The target is dynein light chain from Schistosomatidae.

Target sequence: MKEYEVAIINSSMPTDVEEYAAQAASEAINMDSDLSSIAHFIKRNFDRKYKTTWQCVVGKNFCGSFTHETGDFIHFKLENLTFLLFRSIKPKTQVLHTDSSSTQ

Starting nanobody, numbered sequentially along its chain: EVQLVESGGGLVQPGGSLRLSCAASGFTFSDYFMSWVRQAPGKGLEWIGRINSSGSTKYNPSLKSLVTISRDNSKNTLYLQMNSLRAEDTATYYCARGLGVGLSVPPGNVRAFKYWGQGTTVTVSS

Here is the predicted structure of the unmutated complex.
Amino acid sequence: MKEYEVAIINSSMPTDVEEYAAQAASEAINMDSDLSSIAHFIKRNFDRKYKTTWQCVVGKNFCGSFTHETGDFIHFKLENLTFLLFRSIKPKTQVLHTDSSSTQ
Amino acid sequence: EVQLVESGGGLVQPGGSLRLSCAASGFTFSDYFMSWVRQAPGKGLEWIGRINSSGSTKYNPSLKSLVTISRDNSKNTLYLQMNSLRAEDTATYYCARGLGVGLSVPPGNVRAFKYWGQGTTVTVSS
């Protein structure tokens, strides 16, 4: 197994979840796949092991703005690749109950 | 659960030598890279070096001639041998473990050291 250098930029995760994220990323890179496949692998592993729904961005130079579930965010590097992994807030289906008094 | 306990600190004269130990438990010690870090009074953390699972070492270039890191996987123990100690080597010395198997922590990213001991204090004074 290749040795990879890991750096944490920012994290709200418990340590065991951070360990799992770093290990999933190292495994994904070892598959020698393109970046979208790497991101998908990490997302799927997190969806299977933890609550849904996770999102993963991987690349060398990117910006982003996100809302995430409390405690479910990590931004880290593994060698020259940067990873952003977070659990998104699910859209809520609103039940619209319309009458003239409810708009106030 | 992961536990790291440093020992072997104390008072030593300038020019002296000291060997620190770190007893590890709660994980498969032989699988992990281990590091030594120190903090002088009033100063920030200074990375000393790391030893990988096969025993290969990497050191802070400024300390390389003064320190030797070793491990005994049969005793779950990490060691730091320090020689030719100077007053500036007075510090609290910590052992630390990184995030995962096969993952090293770069010198400038102490946040990836998630498990630390409480430290052992070395004082170099005449």

All structures and binding changes described here are computational predictions, not experimental observations.

The first variant, N109S in the binder's CDR3, is predicted to be harmful. Neither it nor the starting design can be placed reliably on the target, so no contact explains the difference.

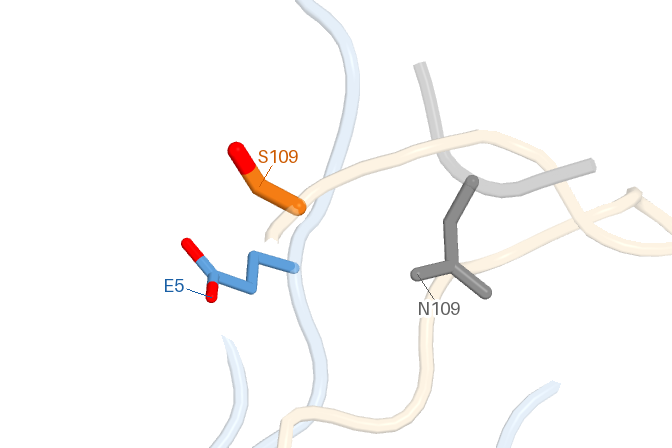
N109S near target Glu5, with the old binder overlaid on the new pose; in close-ups the old side chain is gray, the new one orange and target residues blue. Only one of the repeated predictions is pictured each time, with dashes for its possible hydrogen bonds; a bond that most other predictions lack is treated as absent in the text.

R97L/S104D, also in CDR3, ranks worse than the start. The pair removes a positive charge and adds a negative one, but with no dependable binding geometry, neither substitution can be singled out.

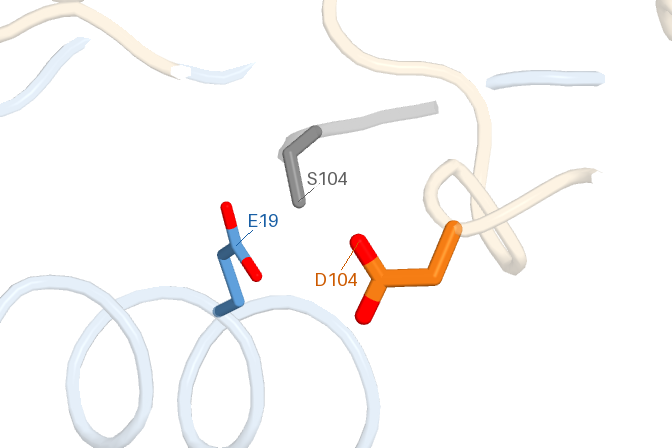
S104D near target Glu19, with the old binder overlaid on the new pose.

With G100D, predicted binding is reduced. An acidic side chain replaces a flexible CDR3 glycine, though the complex is too uncertain to show whether charge or shape matters.

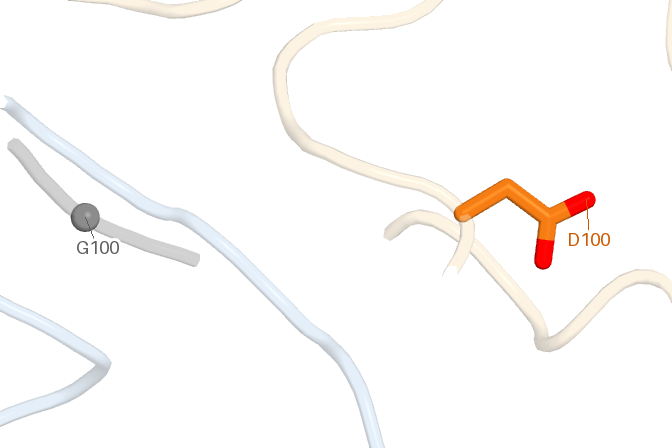
G100D, with the old binder overlaid on the new pose.

S104Y leaves predicted binding essentially unchanged. An aromatic ring at this CDR3 position does not settle the binder's placement, and the starting design remains the running best.

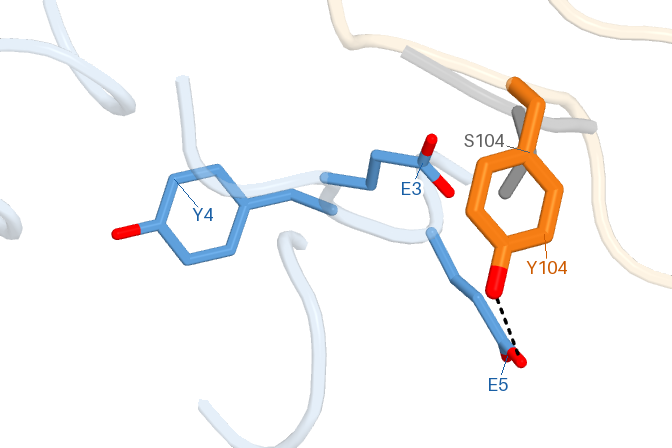
S104Y beside target Glu3, Tyr4 and Glu5.

N109V/Y115R is expected to be a stronger binder, and it becomes the running best. CDR3 now has a defined place on the target: binder Arg115 lies against target Thr15 and forms a salt bridge with Glu19, while binder Val109 only grazes target Ala7. Pairing a positive side chain with an acidic helix is the likelier source of the gain, although this variant alone cannot separate the substitutions.

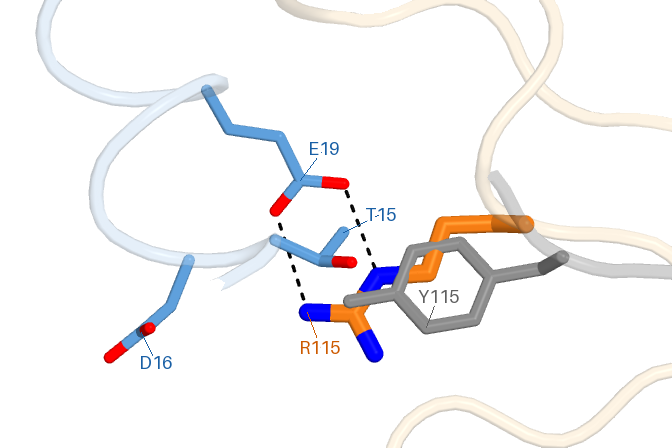
Y115R beside target Thr15, Asp16 and Glu19.

G102Y is predicted to diminish binding sharply. In the running best, CDR3 Gly102 makes a main-chain hydrogen bond with the backbone of target Tyr4; with tyrosine, the binder has no reliable placement. That close approach probably needs glycine's small size or its freedom to adopt unusual backbone angles.

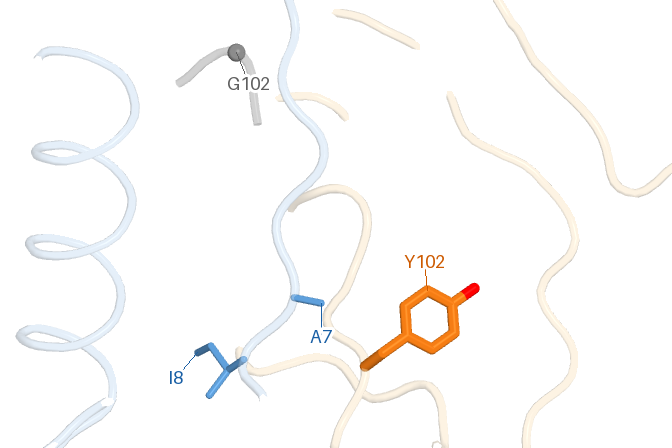
G102Y overlaid on the earlier pose, with target Ala7 and Ile8.

P106L/R115Y ranks far worse than the running best. It replaces both binder Pro106, which rests on target Glu5, and the arginine paired with target Glu19, and the complex becomes uncertain. A looser CDR3, the lost charge or both could be responsible.

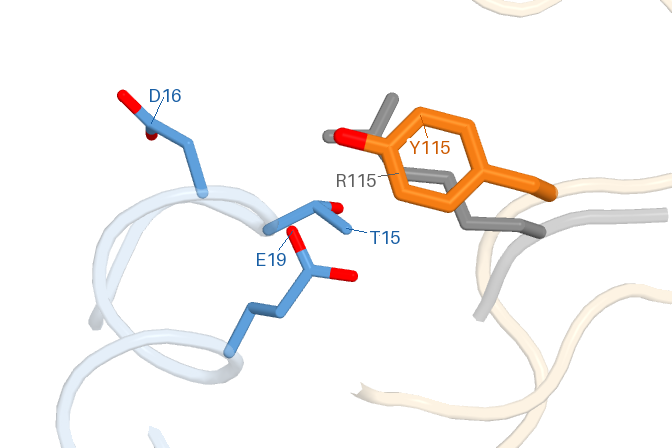
R115Y, from P106L/R115Y, with target Thr15, Asp16 and Glu19.

K114N is expected to be a weaker binder. CDR3 Lys114 lies against target Ile8 and Thr15 and forms a salt bridge with Glu18, whereas the asparagine variant has no trustworthy contacts. Being shorter and neutral, asparagine cannot supply that charge pair, which suggests that the acidic helix rewards a positive residue here too.

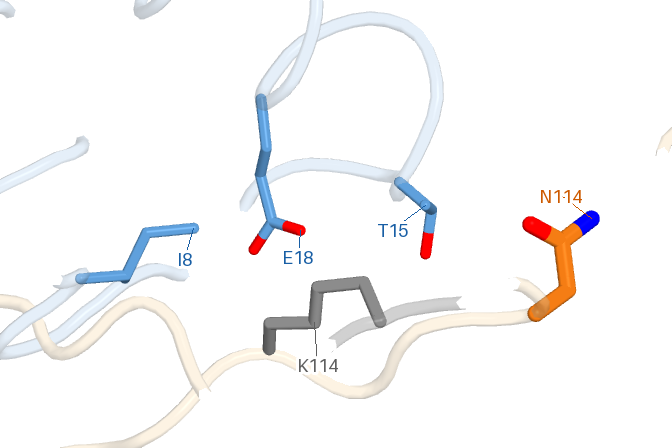
K114N overlaid on the earlier pose, with target Ile8, Thr15 and Glu18.

R50L/L99M is predicted to be very harmful. Before the change, Arg50 in CDR2 forms a salt bridge with target Glu3, and Leu99 in CDR3 sits against the hydrophobic target strand residues Val6 and Ile8. Afterwards, no clear binding mode remains. Leucine removes the charge at binder position 50 and methionine trades a branched side chain for a more flexible one at 99, but their costs cannot be separated.

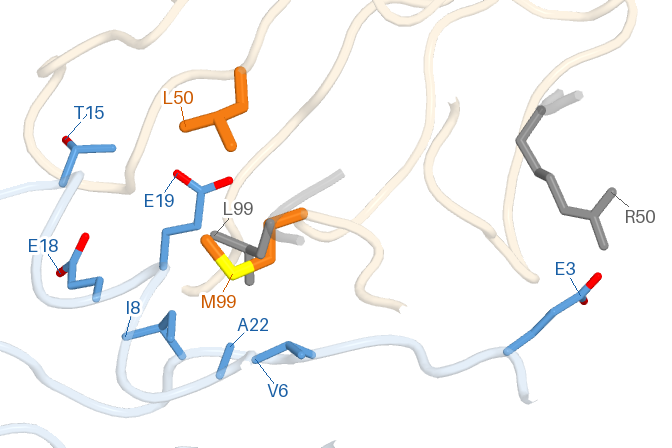
R50L/L99M with target Glu3, Val6, Ile8, Thr15, Glu18, Glu19 and Ala22.

With R115Y alone, predicted binding is greatly reduced. Restoring tyrosine removes the arginine that meets target Thr15 and Glu19, and the placement becomes unreliable even though binder Val109 is still present. This isolates Arg115 as necessary for the earlier gain, most plausibly through its salt bridge. It also means that the result for P106L/R115Y says little about the proline.

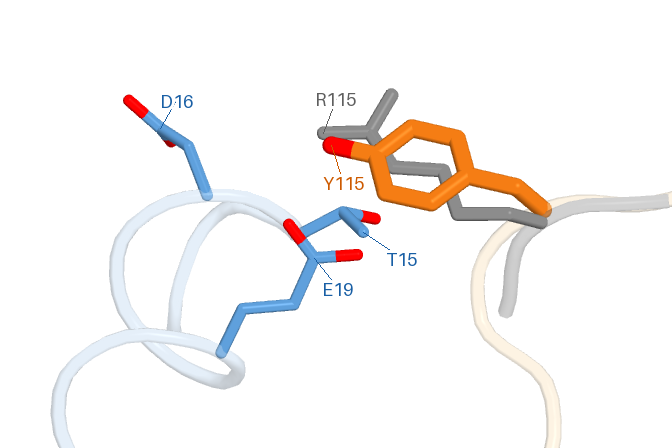
R115Y overlaid on the earlier pose, with target Thr15, Asp16 and Glu19.

V101T ranks far worse. CDR3 Val101 hydrogen-bonds through its backbone to target Gln23, and the threonine variant cannot be positioned with confidence. Threonine is similar in size and could offer the same backbone bond, so that contact does not explain the loss. The position may prefer a nonpolar side chain.

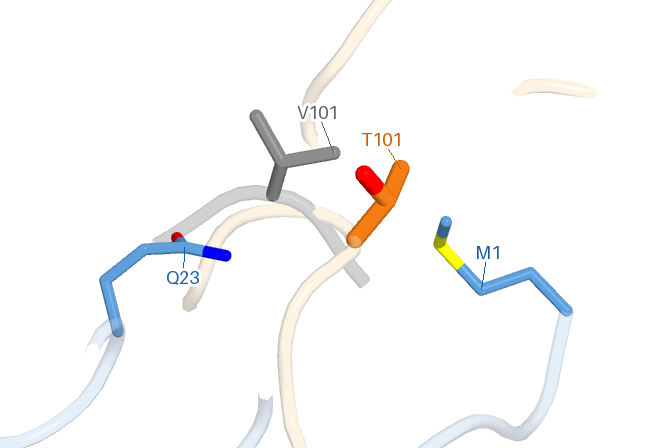
V101T overlaid on the earlier pose, with target Met1 and Gln23.

F33W is expected to be a much weaker binder. Phe33 in CDR1 leans against target Glu3, and with tryptophan the arrangement of the complex is uncertain. Since both residues are aromatic, the larger ring may simply be too bulky for this spot.

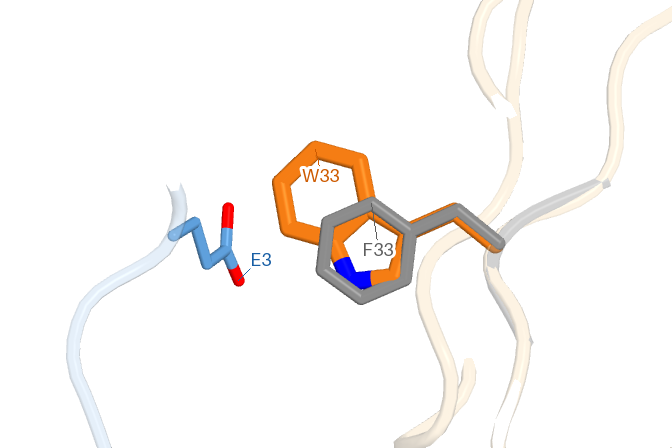
F33W overlaid on the earlier pose, with target Glu3.

V101P is predicted to boost binding and joins N109V/Y115R in the running best. Proline rests against target Gln23, giving up the backbone hydrogen bond that valine made. Its neighbours adjust: binder Leu99 now bonds to Gln23 through its own backbone and reaches target Ala22, and binder Leu103 also meets Gln23. Binder Lys114 loses contact with target Ile8, and binder Arg115 fits less closely against target Glu19 while keeping the salt bridge. Proline may hold CDR3 in a favorable shape and, unlike threonine, keeps the position nonpolar.

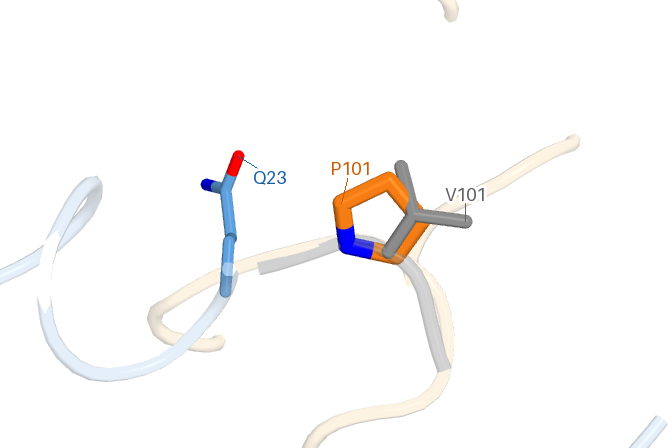
V101P beside target Gln23.

L99K/R115Y is predicted to be very harmful to this new running best. Binder Leu99 lies among target Val6, Ile8, Glu19 and Ala22, a largely hydrophobic patch where lysine could be costly to bury. The variant has no dependable placement, but it also lacks the arginine that pairs with Glu19, which could account for the result by itself.

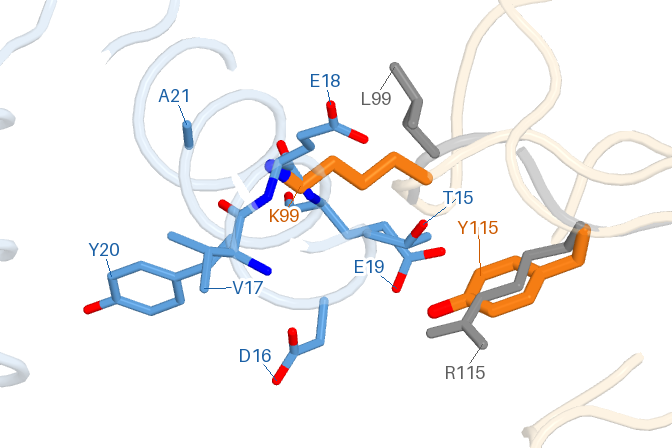
L99K/R115Y overlaid on the earlier pose, with target residues Thr15 through Ala21.

R115Y, now made alone in the Pro101 background, again ranks far worse. Without the arginine against target Thr15 and Glu19, the binding geometry is unresolved. The gain from proline evidently does not make this charge pair dispensable.

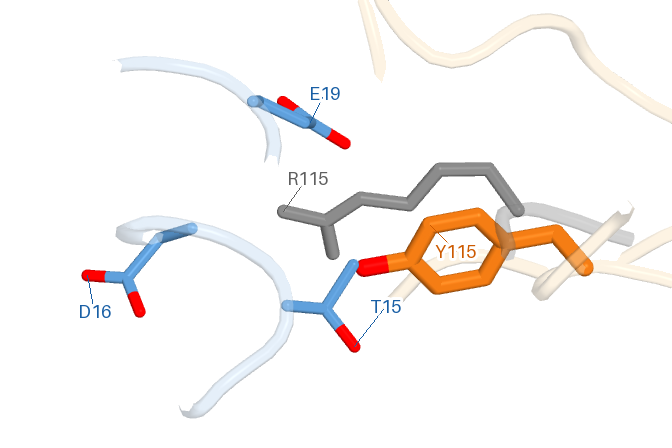
R115Y beside target Thr15, Asp16 and Glu19.

R115H is predicted to diminish binding greatly. As with tyrosine, the complex becomes uncertain. Histidine is shorter than arginine and mostly uncharged at neutral pH, so both replacements suggest that target Glu19 needs a positive partner with enough reach, and that a polar ring will not do.

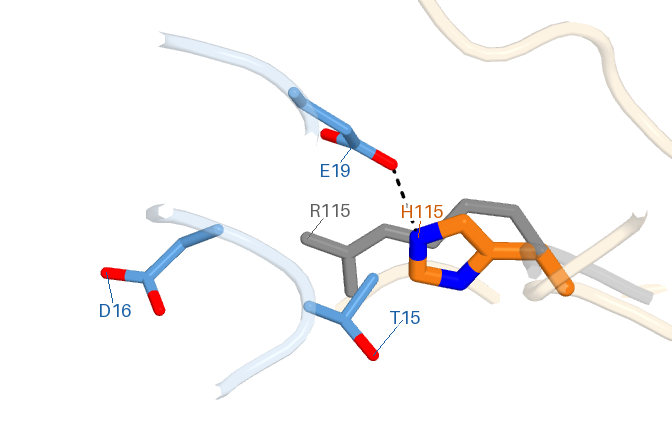
R115H beside target Thr15, Asp16 and Glu19.

L103Y is expected to be a much weaker binder. CDR3 Leu103 nestles between target Tyr4 and Val6 on one side and the helix residues Ala22 and Gln23 on the other. The tyrosine variant finds no reliable fit, perhaps because its long, rigid ring overfills that space.

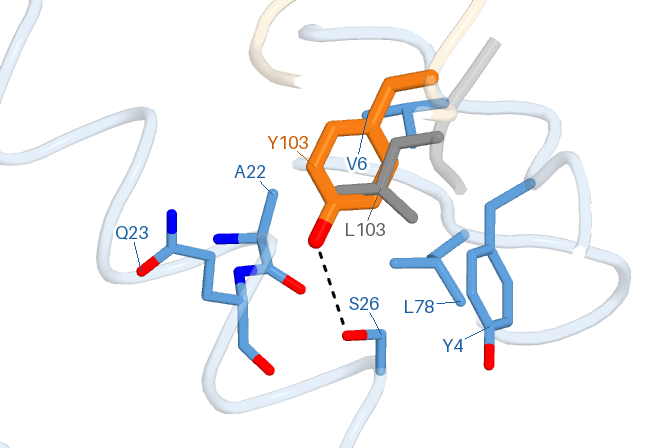
L103Y among target Tyr4, Val6, Ala22, Gln23, Ser26 and Leu78.

With L103N, predicted binding is also sharply reduced. Asparagine is close to leucine in size but brings a polar amide to the same site, and no well-defined complex results. Together, the two replacements suggest that this position needs both hydrophobicity and a leucine-like shape.

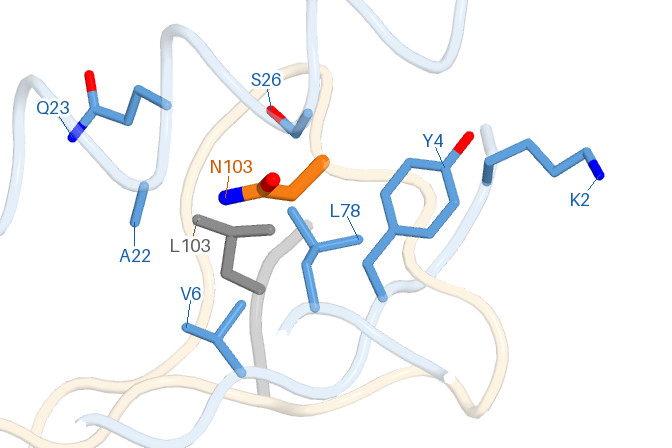
L103N overlaid on the earlier pose, with target residues including Tyr4, Val6, Ala22 and Gln23.

S104A is predicted to be very helpful and is carried forward. Binder Ser104 hydrogen-bonds to target Glu3 and pairs its backbone with those of target Tyr4 and Val6. Alanine loses the Glu3 bond but keeps the backbone pairing, while binder Arg50 gains a salt bridge with target Glu5. A small nonpolar side chain may let the paired backbones settle more favorably. The larger tyrosine and aspartate brought no gain here, although both were tried before the binder had a defined placement, and aspartate only alongside R97L.

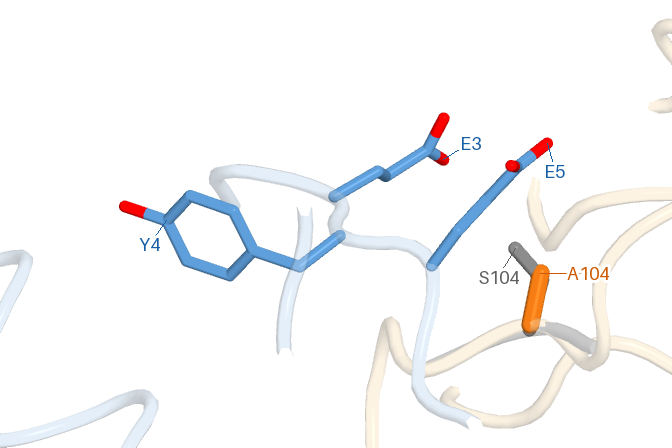
S104A beside target Glu3, Tyr4 and Glu5.

The best design overall is V101P/S104A/N109V/Y115R, which ranks far better than the start and has a confidently predicted interface.

Final sequence: EVQLVESGGGLVQPGGSLRLSCAASGFTFSDYFMSWVRQAPGKGLEWIGRINSSGSTKYNPSLKSLVTISRDNSKNTLYLQMNSLRAEDTATYYCARGLGPGLAVPPGVVRAFKRWGQGTTVTVSS

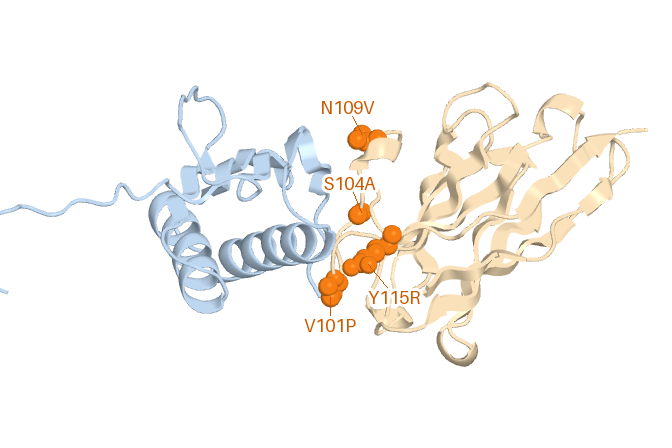
The whole final complex, with the target pale blue, the binder pale orange and the side chains of V101P/S104A/N109V/Y115R as orange spheres.

For this target, the predictions favor a CDR3 that pairs its backbone with target Tyr4 and Val6, using glycine at binder position 102 and alanine at 104. Beside that pairing they favor compact nonpolar side chains: binder Leu103 between target Tyr4, Val6, Ala22 and Gln23, and binder Pro101 against target Met1 and Gln23. Binder Leu99 covers target Val6, Ile8 and Ala22, and binder Pro106 covers target Glu5 and Ala7, though neither was changed alone.

Around this core, the predictions favor long, positive side chains facing the target's glutamates, above all binder Arg115 at Glu19, followed by Lys114 at Glu18. Binder Arg97 and Arg50 add salt bridges to target Glu19 and Glu5, respectively, but their individual value is untested. Target Glu3 is met by binder Phe33 and Asn52, while binder Val109 has no demonstrated role. The changes to avoid are neutral residues at binder positions 114 and 115, added bulk at 33, 102 and 103, and polar side chains at 101 and 103.